User: Which surface of the target, a bacterial pilus assembly protein, does this nanobody cover?

Target: MQKTIIDSGPLIALFDGSDKYHNKVLNFIKSYKGKLITSWPVITEVSHMLDFNLQVQIDFLKWCEMGGIEVYNITQDEISNIRIMMEKYIDIPMDLANGTLMYIANKEKIKNIVSIDSDFDIYITLKKQSLNNLLKKT

Starting nanobody: QVQLVESGGGLVQVGGSLRLSCVVSGSIFGLGVMGWYRQAPGKRREMVADILTVSVTDYAGSVKGRFTISRDNAKKTSYLQMNNVKPEDTGVYYCRLWNGDDYWGQGTQVTVSS

Advisor: It covers a mostly helical patch, where the target's hydrophobic Leu14, Phe15, Leu26, Ile29, Trp63 and Met66 lie alongside charged Lys30, Lys33 and Asp59. Numbering is sequential along each chain, without an antibody scheme. All structures and outcomes here are computed, with effects judged by comparing predicted interfaces rather than by measurement. Each step builds on the reference, the best design so far.

User: The first step is Asp58→Glu + Gly100→Leu. The binder's Asp58 touches target Leu26 and forms a salt bridge with Lys30, while its Gly100 grazes target Lys33. What happens?

Advisor: Predicted binding is weaker. Glu58 keeps Leu26 but loses the bridge, and Leu100 only brushes the target. Binder Asp101 also loses its bridge to target Lys33. The longer acid may misplace its charge, though either swap could be responsible.

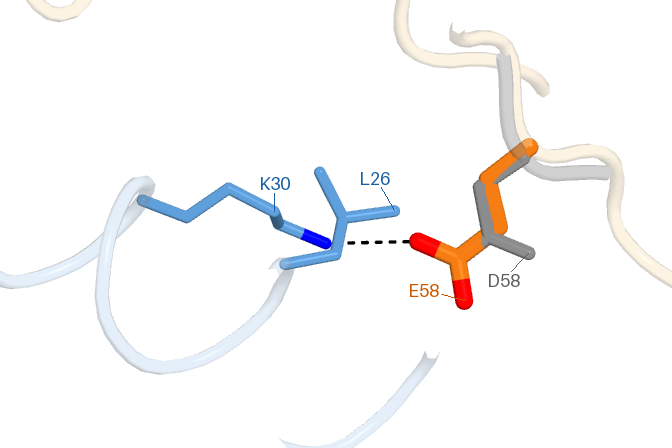
Asp58→Glu beside target Leu26 and Lys30, with the old side chain gray, the new one orange and target residues blue. Here and below, any dashes link polar atoms that lie close in one sampled model; the description keeps to bonds found in a majority of the models.

User: What about Gly30→Ala + Leu52→Tyr? Gly30 in CDR1 skims target Met66, and Leu52 in CDR2 nestles against target Leu14, Ile29 and Trp63.

Advisor: This variant is predicted to bind far worse. It cannot be placed reliably, so its contacts are unknown. Tyrosine may be too bulky for leucine's hydrophobic niche, but its effect isn't isolated.

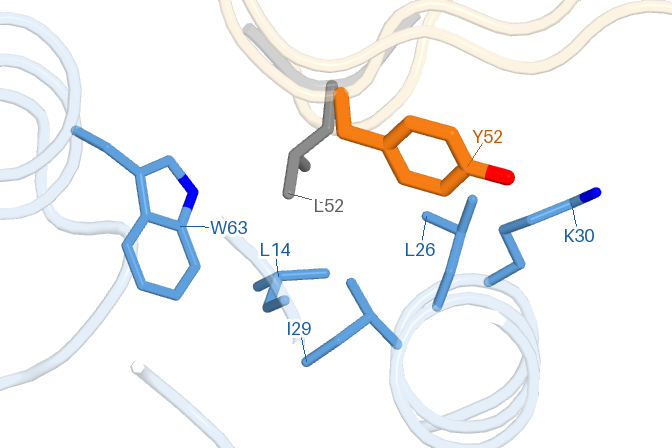
Leu52→Tyr, laid onto the earlier pose, among target Leu14, Ile29 and Trp63.

User: And Leu52→Phe + Asp58→Leu, changing that same leucine and the acid paired with target Lys30?

Advisor: Predicted binding is much weaker, again without a dependable arrangement. Leucine cannot form a salt bridge, and a rigid ring may fit poorly at 52. The starting design remains the reference.

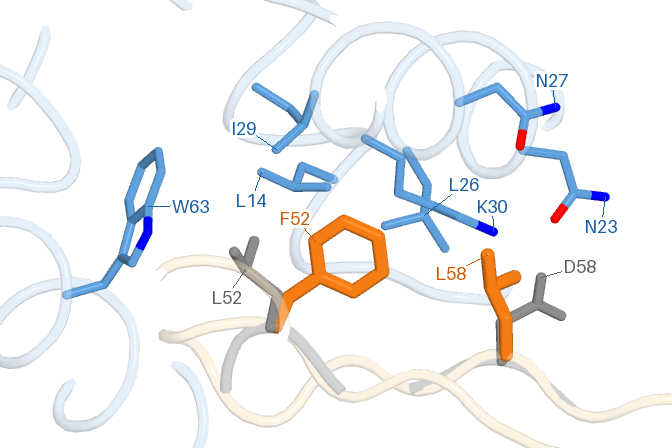
Leu52→Phe + Asp58→Leu, overlaid on the earlier pose, near target Leu14, Leu26, Lys30 and Trp63.

User: Next is Leu31→Phe + Thr53→Val. Leu31 rests on target Met66 and Gly67. Thr53 touches target Phe15, Asp59 and Trp63, hydrogen bonding to Asp59.

Advisor: The pair is predicted to bind worse. Phe31 adds target Gly68, but Val53 loses Phe15 and the hydrogen bond, and binder Leu52 leaves target Ile29. Valine resembles threonine in shape but has no hydroxyl, which may account for part of the loss.

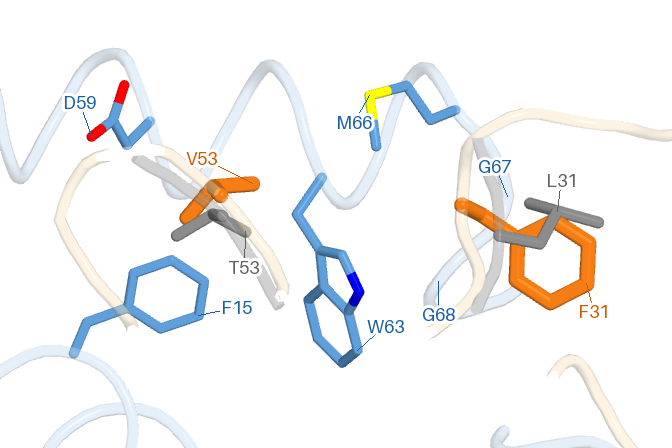
Leu31→Phe + Thr53→Val with target Phe15, Asp59, Trp63 and Met66.

User: How does Leu31→Gly + Val54→Pro fare? It removes the side chain lying on target Met66 and Gly67, and replaces a CDR2 valine touching target Asp59.

Advisor: Predicted binding is stronger, and this becomes the reference. The Gly31 backbone hydrogen bonds to target Trp63 and to the backbone of Met66, while Pro54 only grazes Asp59. Glycine plausibly lets CDR1 approach more closely, and proline may stiffen CDR2. Their contributions cannot be separated.

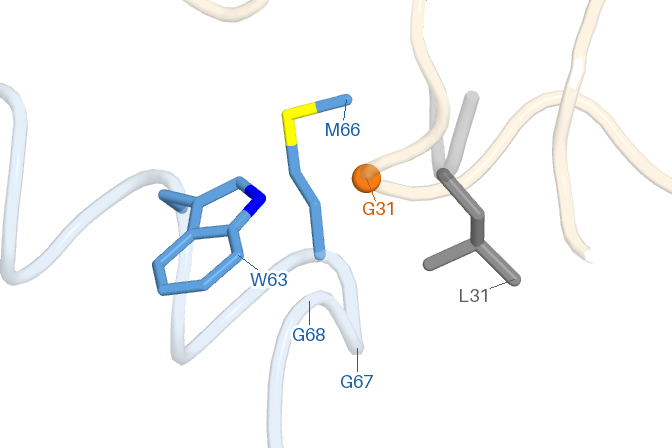
Leu31→Gly beside target Trp63, Met66, Gly67 and Gly68.

User: What of Ile28→Thr + Asp101→Gly? Ile28 has no lasting target contact, and Asp101 in CDR3 now only brushes target Lys33.

Advisor: It is predicted to bind worse. Neither new residue holds a contact, and binder Trp98 loses a hydrogen bond to the backbone of target Tyr32. The direct contacts explain little, though glycine might loosen CDR3.

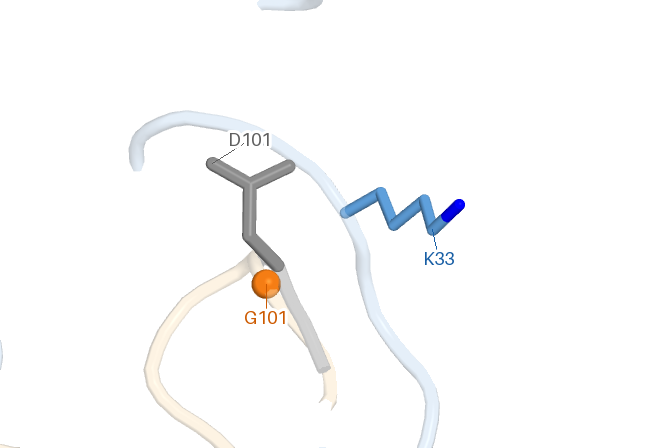
Asp101→Gly near target Lys33.

User: Consider Val33→Ile + Leu52→Asn. Val33 leans on target Lys30, and Leu52 still meets target Leu14, Ile29 and Trp63.

Advisor: Far weaker binding is predicted, and no trustworthy placement emerges. Burying asparagine's polar amide among hydrophobic side chains is probably costly, although the larger Ile33 may contribute.

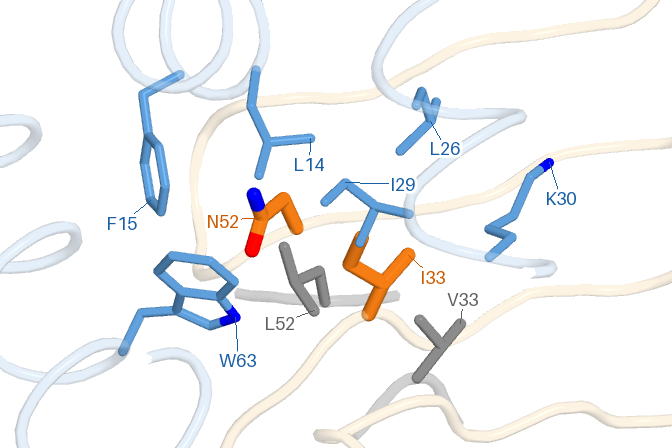
Val33→Ile + Leu52→Asn among target Leu14, Ile29, Lys30 and Trp63.

User: And Val33→Thr + Pro54→Phe? These replace the valine against target Lys30 and the proline skimming target Asp59.

Advisor: Predicted binding is weaker. Phe54 settles against target Gln55 and Asp59, but Thr33 scarcely reaches Lys30, and binder Ser55 loses its packing with Asp59. The ring's new contacts apparently fail to offset those losses.

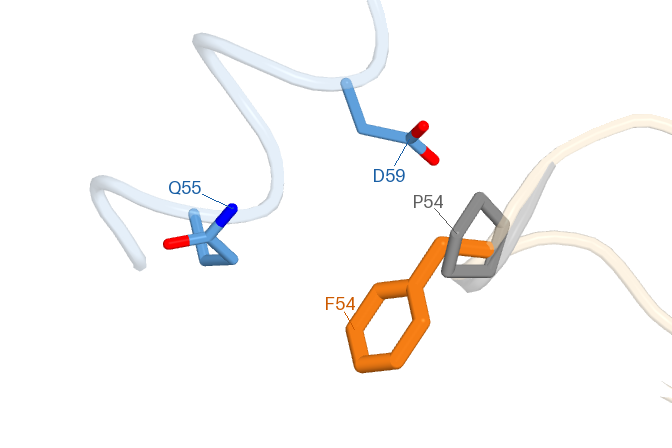
Pro54→Phe beside target Gln55 and Asp59.

User: What follows from Leu52→Pro + Gly100→Asp? Leu52 occupies its hydrophobic niche, while Gly100 lightly touches target Tyr32 and Lys33.

Advisor: The variant is predicted to bind worse. Pro52 trades leucine's partners for target Leu26. Asp100 meets target Met1 and hydrogen bonds to the Gly34 backbone. Binder Pro54 now touches target Trp63 and Met66, and binder Gly31 loses its bond to Trp63, suggesting that the interface shifts without leucine.

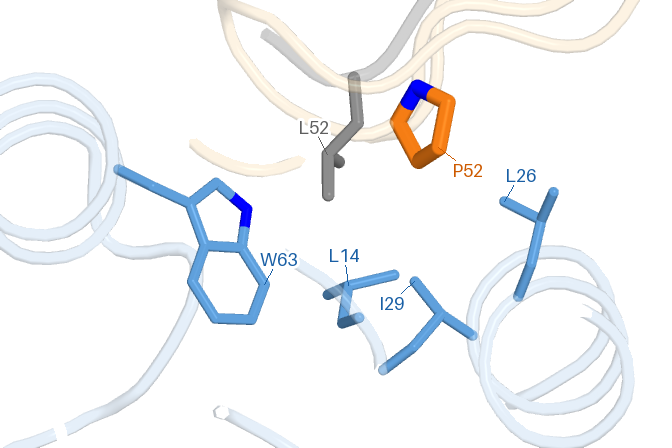
Leu52→Pro with target Leu14, Leu26, Ile29 and Trp63.

User: Now take Gly31→Ala + Thr53→Phe. Gly31 bonds through its backbone to target Trp63 and Met66, and Thr53 sits against target Phe15, Asp59 and Trp63.

Advisor: Predicted binding is far weaker. Ala31 keeps the Trp63 bond but only rests against Met66. Phe53 leaves Phe15 and reaches target Lys62 and Met66, while binder Asp58 loses its salt bridge. The added bulk probably displaces the loops.

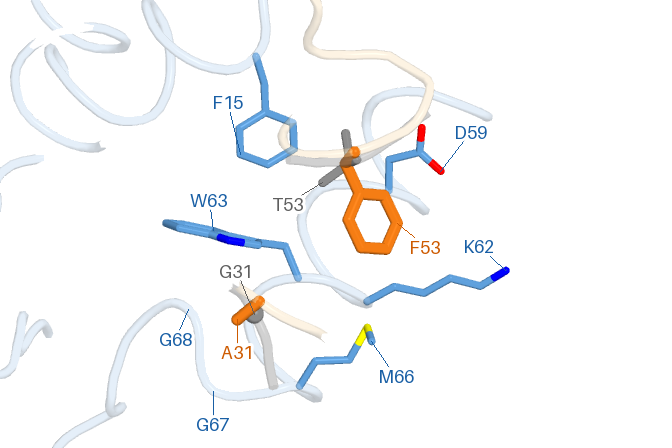
Gly31→Ala + Thr53→Phe near target Phe15, Asp59, Lys62, Trp63 and Met66.

User: What about Trp98→Val + Gly100→Asp? Trp98 lies along target Lys30 through Lys33, hydrogen bonding to the backbones of Lys30 and Tyr32. Gly100 grazes target Tyr32 and Lys33.

Advisor: This is predicted to bind better, so both swaps join the reference. Val98 keeps only target Ser31, and Asp100 makes glancing contacts. However, binder Asn99 gains a backbone-to-backbone hydrogen bond with target Gly34, and binder Val33 reaches target Ile29. A smaller residue may let CDR3 settle against the target loop, and an acid may suit nearby Lys33. Neither swap is tested alone.

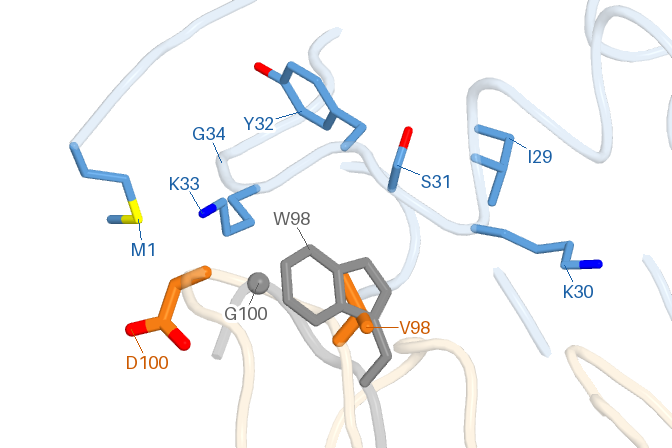
Trp98→Val + Gly100→Asp beside target Met1 and Ile29 through Gly34.

User: How about Ser55→Thr + Asp101→Val? Ser55 hydrogen bonds to target Asp59 through both backbone and side chain, and Asp101 skims target Lys33.

Advisor: Weaker binding is predicted. Thr55 preserves serine's contacts, Val101 has no stable partner, and binder Asp102 gains a salt bridge to Lys33. These contacts don't explain the decline.

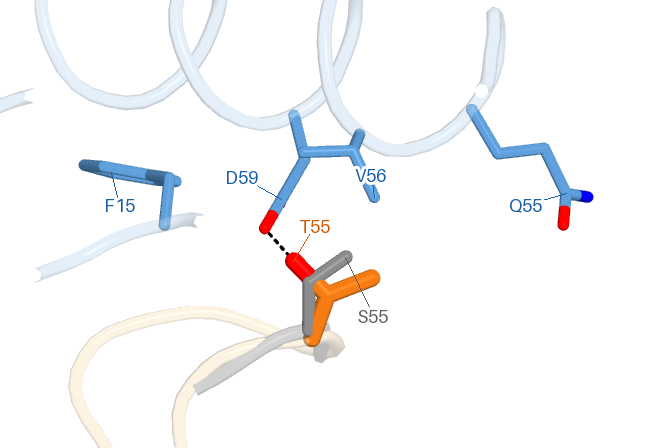
Ser55→Thr with target Phe15, Gln55, Val56 and Asp59.

User: Next comes Asp50→Gln + Val56→Leu. The binder's Asp50 forms a salt bridge with target Lys30, and its Val56 touches target Leu14 and Phe15.

Advisor: That design is predicted to bind much worse. Both positions keep their neighbours, but neutral Gln50 loses the bridge. Binder Val33 also slips off Lys30, and binder Asp58 off target Leu26. Lost charge pairing is a likely cause, perhaps with crowding from Leu56.

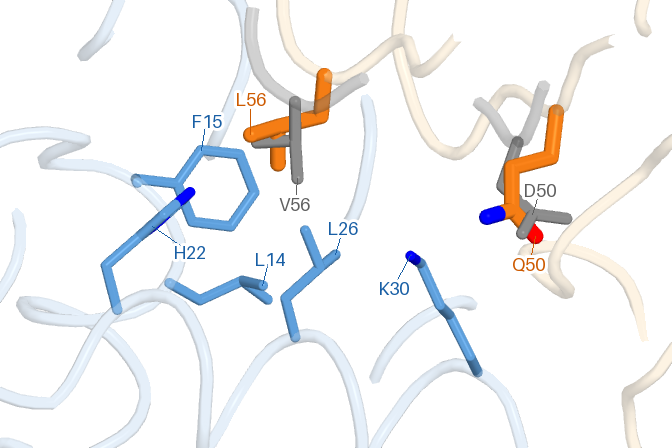
Asp50→Gln + Val56→Leu near target Leu14, Phe15, Leu26 and Lys30.

User: And Thr53→Tyr + Pro54→Tyr? Thr53 touches target Phe15 and Trp63 and hydrogen bonds to Asp59, which the binder's Pro54 just brushes.

Advisor: Predicted binding is much weaker. Tyr53 contacts target Asp59, Lys62 and Met66, giving up Phe15, Trp63 and the hydrogen bond. Tyr54 finds no steady partner, and binder Ser55 loses its backbone bond to Asp59. As with phenylalanine, a ring seems too large at 53.

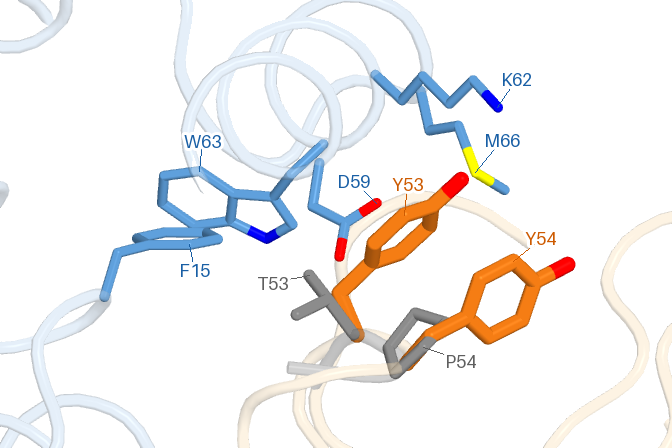
Thr53→Tyr + Pro54→Tyr with target Phe15, Asp59, Lys62, Trp63 and Met66.

User: What does Thr53→Asp + Asp58→Ile do? It changes the threonine bonded to target Asp59 and the acid touching target Leu26 and Lys30.

Advisor: The nanobody is predicted to bind far worse, and its position becomes uncertain. Asp53 would probably face a like charge in target Asp59, while isoleucine cannot pair with the charge of Lys30.

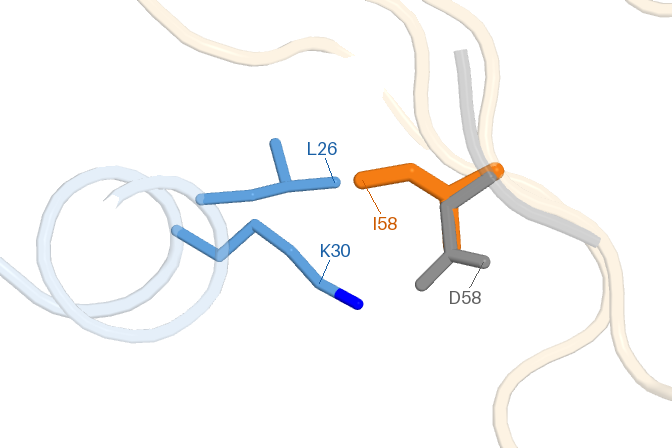
Asp58→Ile, superimposed on the earlier pose, beside target Leu26 and Lys30.

User: Consider Leu52→Val + Val98→Glu. Leu52 contacts target Leu14, Ile29 and Trp63, and Val98 rests on target Ser31.

Advisor: Predicted binding is weaker. Val52 loses Leu14, probably being too short, and Glu98 only skims the surface. Binder Asn99 loses its bond to target Gly34. Target Lys33 gains a bridge with binder Asp102 but also lies near the positive binder Arg96. Either swap could carry the cost.

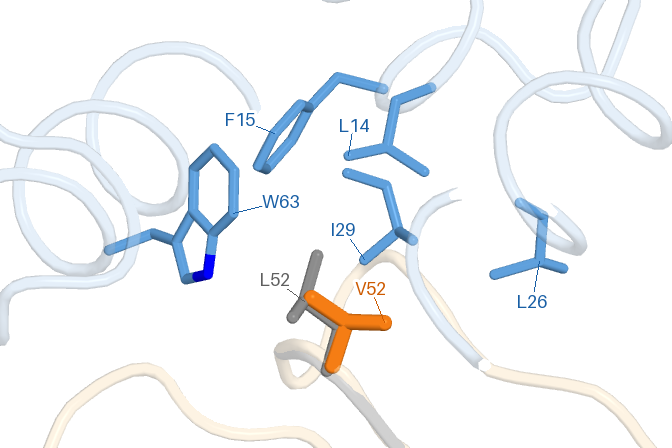
Leu52→Val among target Leu14, Ile29 and Trp63.

User: What about Gly31→Pro + Asp101→Asn? In this reference, Gly31 has a backbone bond to target Trp63, and Asp101 grazes target Lys33.

Advisor: It is predicted to bind far worse. Pro31 keeps that bond and adds contact with target Met66, Gly67 and Gly68, while Asn101 still brushes Lys33. Yet binder Thr53 loses its hydrogen bond and binder Asp58 its salt bridge. Filling the space at 31 may push CDR2 out of alignment.

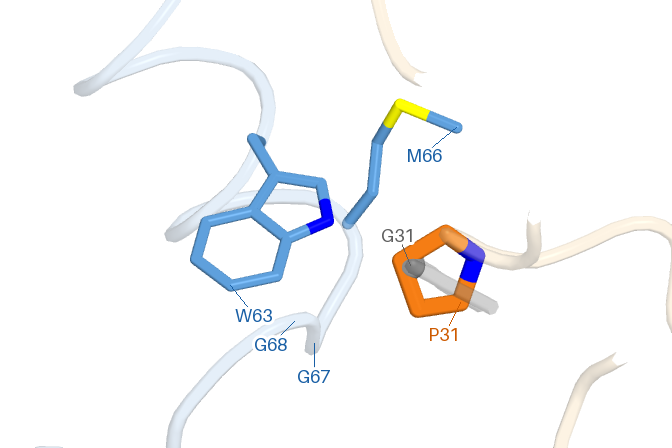
Gly31→Pro beside target Trp63, Met66, Gly67 and Gly68.

User: Which design is best overall?

Advisor: The one carrying Leu31→Gly + Val54→Pro + Trp98→Val + Gly100→Asp. It is predicted to bind far better than the start, with a confidently modelled interface.

Final nanobody: QVQLVESGGGLVQVGGSLRLSCVVSGSIFGGGVMGWYRQAPGKRREMVADILTPSVTDYAGSVKGRFTISRDNAKKTSYLQMNNVKPEDTGVYYCRLVNDDDYWGQGTQVTVSS

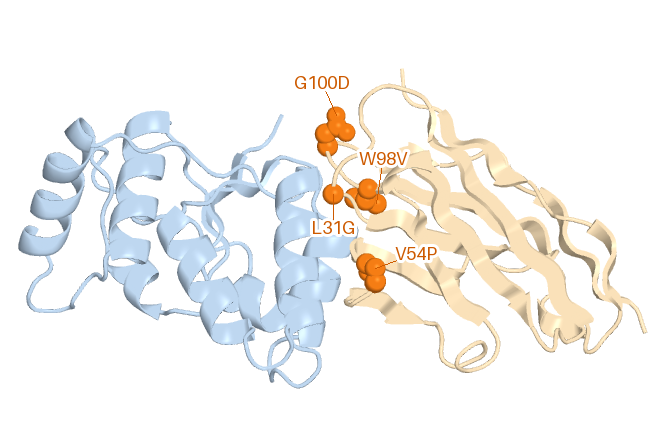
The whole final complex, with the target pale blue, the binder pale orange and side chains that differ from the start as orange spheres.

User: So what does this target want from a binder?

Advisor: The predictions favor an interface centred on CDR2, although paired swaps make each preference an inference. Binder Leu52 supplies a medium-sized aliphatic side chain for target Leu14, Ile29 and Trp63, with binder Val56 covering target Leu14 and Phe15. The small hydroxyl-bearing Thr53 and Ser55 hydrogen bond to target Asp59, and the binder's short acids Asp50 and Asp58 pair with target Lys30.

Around that core, they favor compact residues and backbone hydrogen bonds: Gly31 against target Trp63, Val33 against target Ile29 and Lys30, and Val98 and Asp100 flanking Asn99 as it bonds to target Gly34. They argue against aromatic rings at binder positions 52 and 53, a shorter or polar residue at 52, added bulk at 31, and removing either acid that faces target Lys30.